Side-chain swaps in an antibody Fv against a TfoX/Sxy family protein

The target was a TfoX/Sxy family protein from Rhodobacterales: MSLSDGDIAFAVDLFADLGALTTRKMFGGMCLYHDGTVFALQSSDGRLYLKTKDPIGLFDSQTDQFHNMPYYAVPEDLLDDPDAACAAARTALMALA

The starting Fv, numbered sequentially along each chain, was: VH: QVQLQQSRAELARPGASVKMSCKASGYTDTYHEIQWVKQRPGQALEWIGYIQPELGITKNNQKFKDKATLTADKSSSTAYMQLSSLTSDDSAVYYCARVYDIDFYWGQGTTLTVSS VL: DIVLTQSPAILSVTPGDSVSLSCRASQSVEKMLHWYQQRSHESPRLLITYATKLASGIPSRFSGNGSGTDFTLNINSVETEDFGMYFCQQLIDDPITFGGGTKLEIK

All structures and binding outcomes here were computed, and none was measured.

The first candidate was VH Lys59→Asp + VL Lys53→Asn. VH Lys59 lay near the like charge of target Lys25, and VL Lys53 hydrogen-bonded to the backbone of target Asp35. The predicted effect was strongly negative, with no reliable binding pose. Any relief of repulsion was apparently outweighed, perhaps by removing a lysine from beside an acidic target loop.

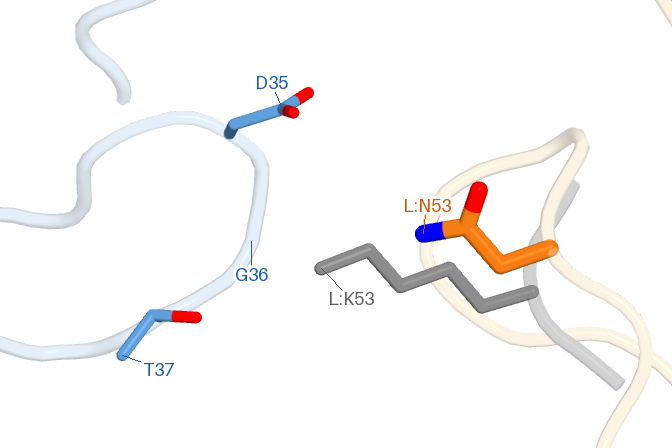
VL Lys53→Asn beside target Asp35, Gly36 and Thr37, with the old side chain gray, the new one orange and target residues blue. Each close-up shows one of several predicted models, with close polar atoms joined by dashes; the description keeps to bonds found in a majority of the models.

Next came VL Glu30→Asp + VL Lys53→Ser, again on the starting design. The glutamate rested against target Thr22, while the lysine held the backbone of target Asp35. The result was a large predicted loss, and the Fv could not be placed with confidence. Both replacements for VL Lys53 were short and neutral, suggesting that reach or charge mattered, though neither was tested alone.

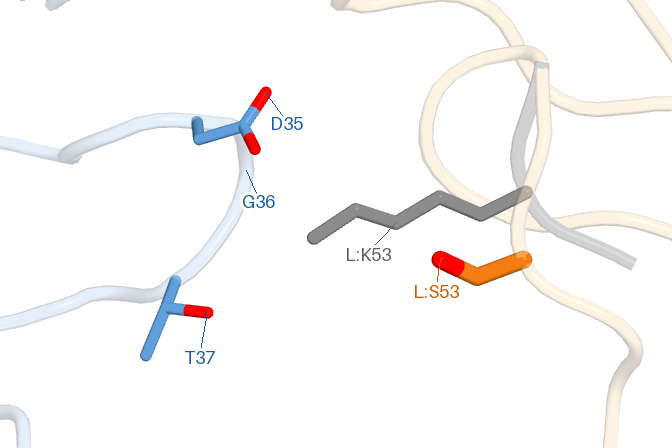
VL Lys53→Ser with target Asp35, Gly36 and Thr37.

VL Leu91→Val shortened a CDR-L3 side chain that lay against target Arg24. The calculation disfavored it and left the pose uncertain. Valine probably could not reach the aliphatic stem of the arginine as well as leucine did.

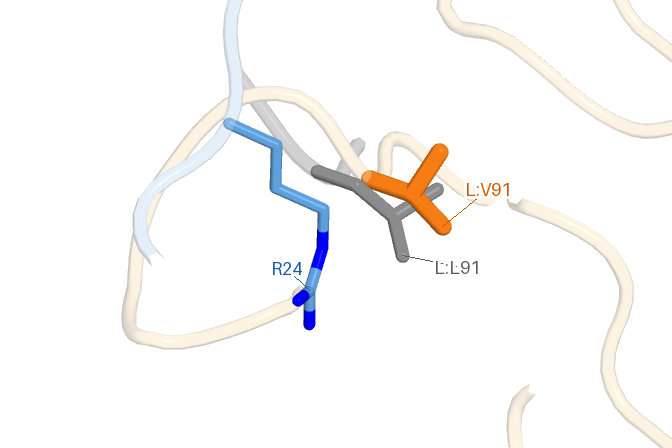
VL Leu91→Val beside target Arg24.

In VH Gln52→Phe + VH Val99→Leu, the glutamine had contacted target Phe27 and the valine had only grazed target Met26. The pair was predicted to be advantageous and became the current lead. VH Phe52 packed against target Phe27 and Met69, and VH Leu99 settled onto target Met26. Larger nonpolar side chains plausibly fitted these hydrophobic loops better, although the credit could not be divided. Elsewhere, VL Asp94 gained a salt bridge to target Arg24, and packing by VL Glu30 and VL Tyr50 on target Thr22 gave way to a hydrogen bond from the glutamate.

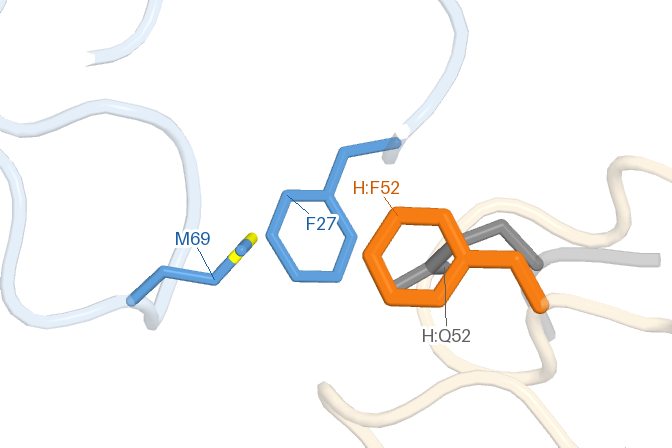
VH Gln52→Phe with target Phe27 and Met69.

VH Glu33→Gln + VH Phe52→Leu replaced that new ring along with a glutamate that formed a salt bridge to target Arg24, touched target Met26 and Phe27, and hydrogen-bonded to the latter's backbone. It was predicted to be severely damaging, and no dependable pose emerged. Losing the charge, the aromatic surface or both could have been responsible.

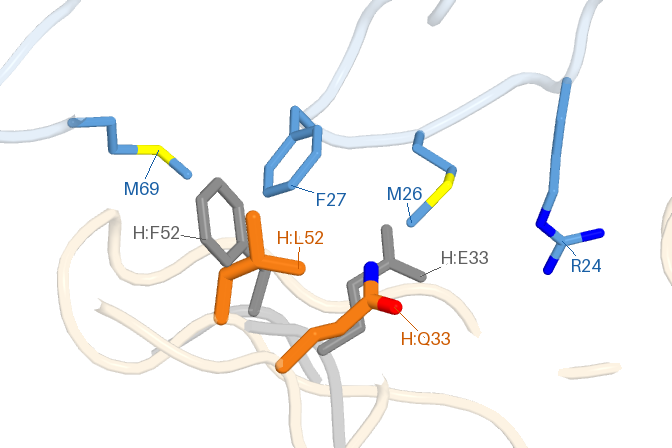
VH Glu33→Gln + VH Phe52→Leu among target Arg24, Met26, Phe27 and Met69.

VH Phe52→Ile + VL Ile96→Tyr changed the ring on target Phe27 and Met69 and an isoleucine that just brushed target Arg24. The calculation strongly disfavored it and gave no trustworthy placement. A branched aliphatic chain may have been a poor substitute for a flat ring, or the tyrosine may have crowded its neighbors.

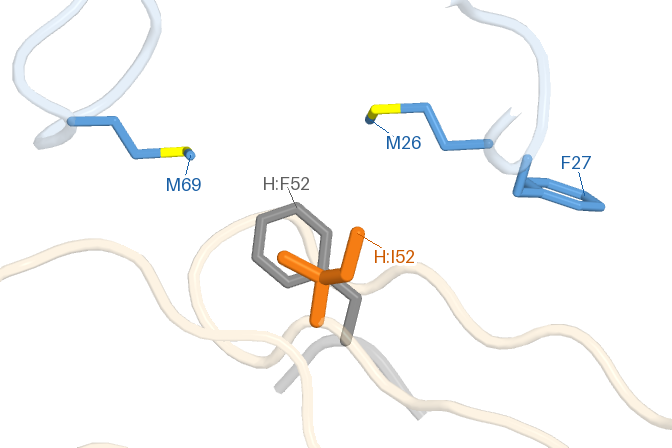
VH Phe52→Ile with target Met26, Phe27 and Met69.

VL Lys31→Ile altered a CDR-L1 residue in only marginal contact with target Asp35. The swap was expected to reduce affinity sharply, and the pose became unreliable. So faint a contact did not explain the loss, though longer-range attraction to the aspartate might have contributed.

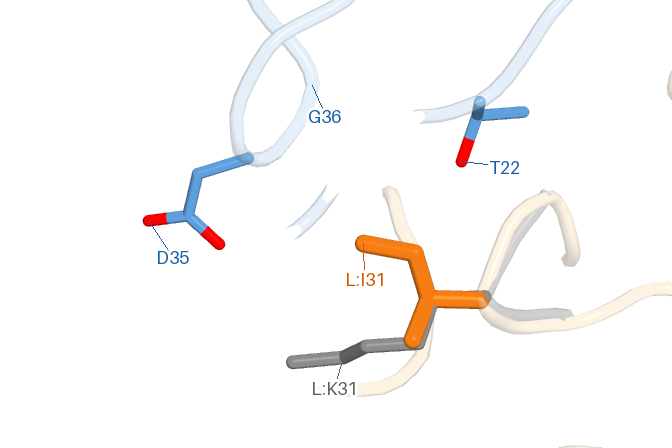
VL Lys31→Ile, with the variant overlaid on the earlier pose, near target Thr22, Asp35 and Gly36.

In VL Ala55→Gln + VL Ile92→Leu, the alanine had no persistent target contact and the isoleucine skimmed target Thr22, Thr23 and Arg24. This was a predicted gain, and both swaps were carried forward. The glutamine stayed off the target, the leucine made the same glancing contacts, and VL Lys53 lost a salt bridge to target Asp35. Nothing in these contacts accounted for the improvement.

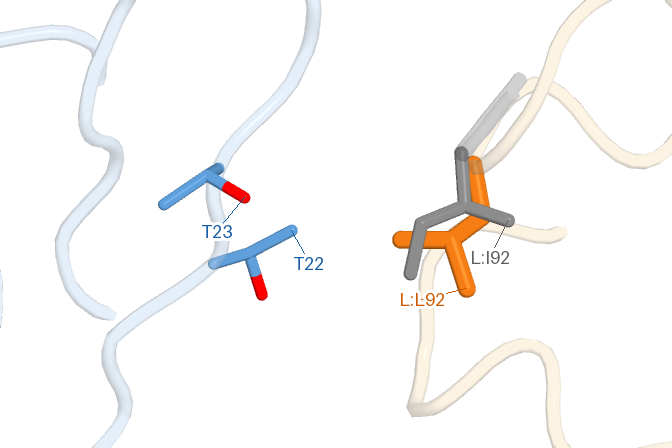
VL Ile92→Leu beside target Thr22 and Thr23.

VH Tyr31→Phe + VH Phe52→Asn involved two rings that shared target Met69, the tyrosine also touching target Pro70 and the phenylalanine target Phe27. The predicted effect was strongly negative, with no well-defined pose. A small polar asparagine would probably cover this hydrophobic patch poorly, but the missing tyrosine hydroxyl could also have mattered.

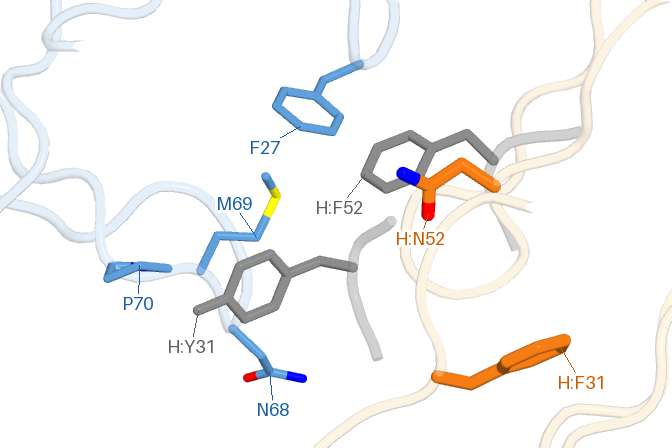
VH Tyr31→Phe + VH Phe52→Asn, with the variant overlaid on the earlier pose, near target Phe27, Asn68, Met69 and Pro70.

VH Tyr31→Phe + VL Tyr50→Phe removed the hydroxyls from two tyrosines, the first lying on target Met69 and Pro70, the second on target Asp35 and Gly36. A large predicted loss followed, and the Fv shifted. VH Phe31 had no stable contact, while VL Phe50 lay on target Tyr33 and Gly36. VH Leu55 and VH Tyr100 picked up target Phe27 and Met26, respectively, but VH Glu33 and VH Leu99 left that methionine, and the glutamate lost its bond to the target backbone. One or both hydroxyls may have helped set the orientation, though no direct bond to the target showed how.

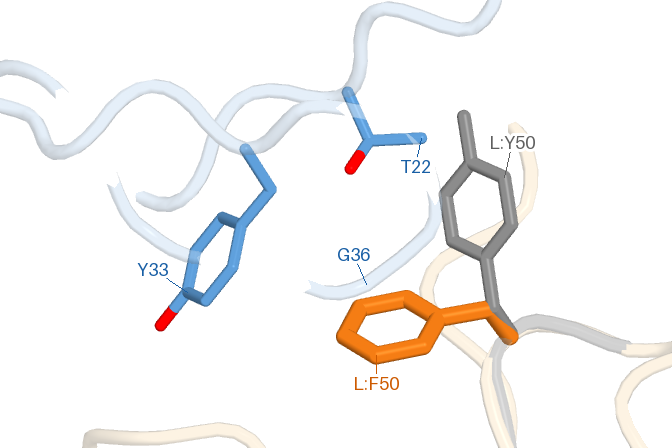
VL Tyr50→Phe, with the old binder overlaid on the new pose, near target Thr22, Tyr33 and Gly36.

VH His32→Tyr + VH Gly56→Asp changed two residues that did not consistently touch the target. The calculation favored the pair, which joined the current lead. VH Tyr32 barely reached target Phe27 and VH Asp56 made no lasting contact, so the benefit may have been indirect, through loop shape or charge.

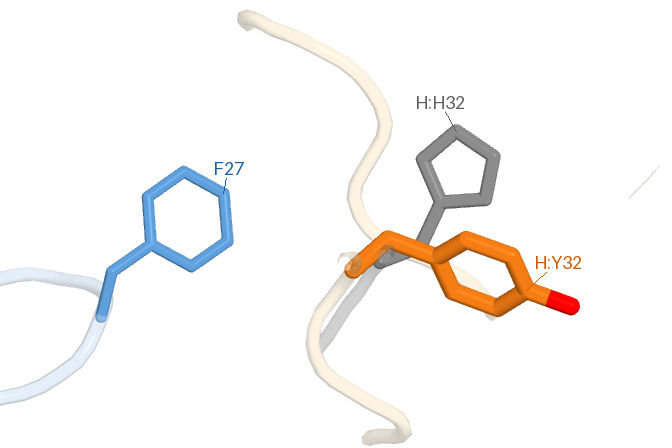
VH His32→Tyr beside target Phe27.

In VH Asp29→Asn + VH Tyr31→Arg, the aspartate had no regular target partner and the tyrosine covered target Met69 and Pro70. The candidate was predicted to be highly damaging. The asparagine remained unengaged, and the arginine lay against target Asn68 in a shifted pose. VH Glu54 bonded to target Asn68 and VH Leu55 met target Phe27 and Phe66, but VH Glu33 and VH Leu99 lost the same contacts as in the previous shift. Every candidate lacking VH Tyr31 had fared badly, suggesting that it helped seat the Fv, although it was never swapped alone.

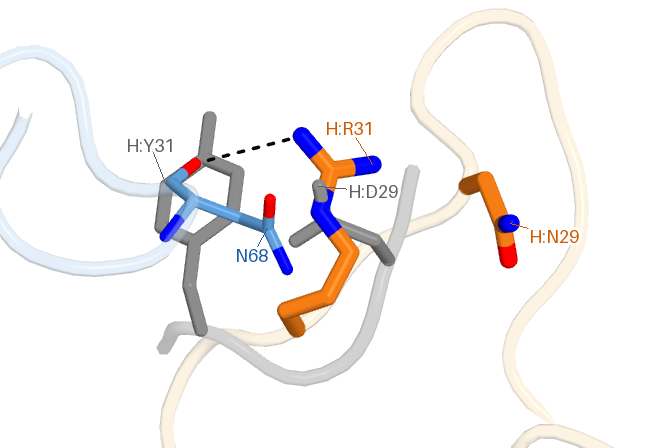
VH Asp29→Asn + VH Tyr31→Arg, with the old binder overlaid on the new pose, near target Asn68.

VL Pro95→Glu replaced a CDR-L3 proline with no sustained target contact. It was expected to enhance affinity and was kept. The glutamate did not engage the target either, but neighboring VL Asp94 traded its salt bridge with target Arg24 for packing against target Lys25. VL Tyr50 gained a hydrogen bond to the backbone of target Gly36, while VH Glu33 came off target Met26. Removing proline may have let the loop relax, or the added negative charge may have suited this basic target strand.

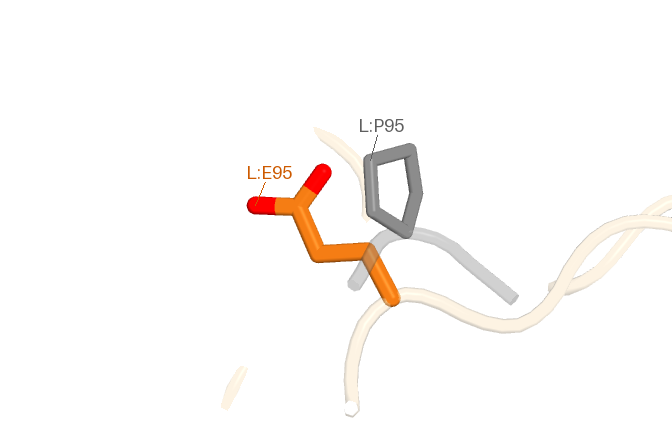
VL Pro95→Glu, with no target residue near enough to draw.

VL Leu91→Phe enlarged a residue whose backbone now hydrogen-bonded to target Arg24. The predicted effect was negative. The bond survived, and both the ring and VL Met32 gained packing against the arginine, so the contacts left the loss unexplained. With valine also disfavored, leucine's size and shape seemed the better fit.

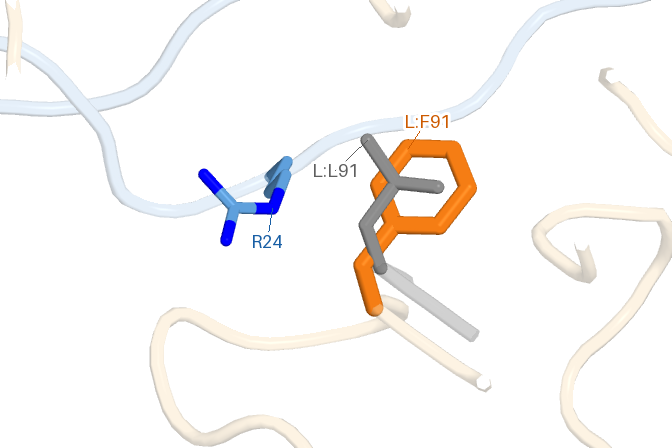
VL Leu91→Phe beside target Arg24.

In VH Glu33→Gln + VL Leu92→Phe, the glutamate lay against target Phe27 and bonded to its backbone, while the leucine lightly touched target Thr22, Thr23 and Arg24. The calculation strongly disfavored the pair. VL Phe92 made a main-chain hydrogen bond to the backbone of target Lys25, but VH Gln33 disengaged. VH Glu54 also left target His67, and the hydrogen bonds from VH Asp101 to target Tyr33 and from VL Glu30 to target Thr22 disappeared. Both candidates carrying VH Gln33 suffered, which pointed to a role for the carboxylate without isolating it.

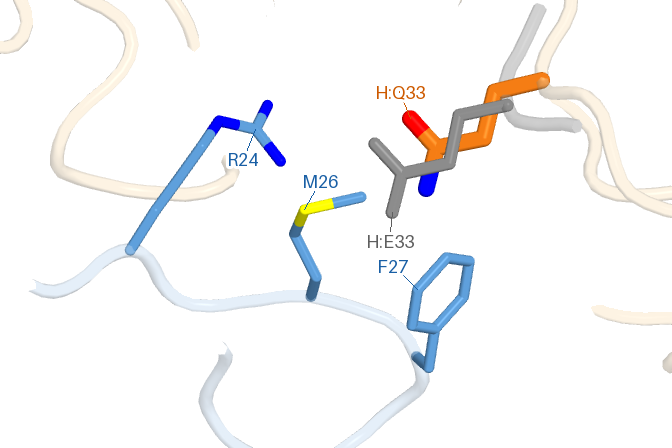
VH Glu33→Gln with target Arg24, Met26 and Phe27.

The best design, a large predicted gain over the start, carried VH His32→Tyr + Gln52→Phe + Gly56→Asp + Val99→Leu and VL Ala55→Gln + Ile92→Leu + Pro95→Glu: VH: QVQLQQSRAELARPGASVKMSCKASGYTDTYYEIQWVKQRPGQALEWIGYIFPELDITKNNQKFKDKATLTADKSSSTAYMQLSSLTSDDSAVYYCARLYDIDFYWGQGTTLTVSS VL: DIVLTQSPAILSVTPGDSVSLSCRASQSVEKMLHWYQQRSHESPRLLITYATKLQSGIPSRFSGNGSGTDFTLNINSVETEDFGMYFCQQLLDDEITFGGGTKLEIK

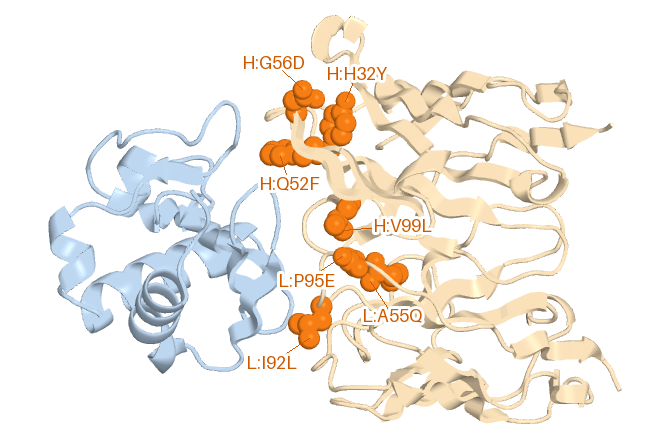
The whole final complex, with the target pale blue, the binder pale orange and side chains that differ from the start as orange spheres.

Overall, the predictions favored hydrophobic cover for the target's loops: an aromatic ring at VH 52 on target Phe27 and Met69, leucine at VH 99 on target Met26, and tyrosine at VH 31 on target Met69 and Pro70. They favored keeping polar partners for the target backbone, with VH Glu33 at target Phe27, VL Lys53 at target Asp35 and VL Tyr50 at target Gly36. Leucine was preferred at VL 91, lysine over isoleucine at VL 31, and glutamate over proline at VL 95. The salt bridge from VH Asp101 to target Lys51 persisted but was never tested. The changes to avoid, inferred mostly from paired swaps, were removing the ring at VH 52, neutralizing VH Glu33, stripping the hydroxyls from the contacting tyrosines, resizing VL Leu91 and replacing the VL lysines near target Asp35.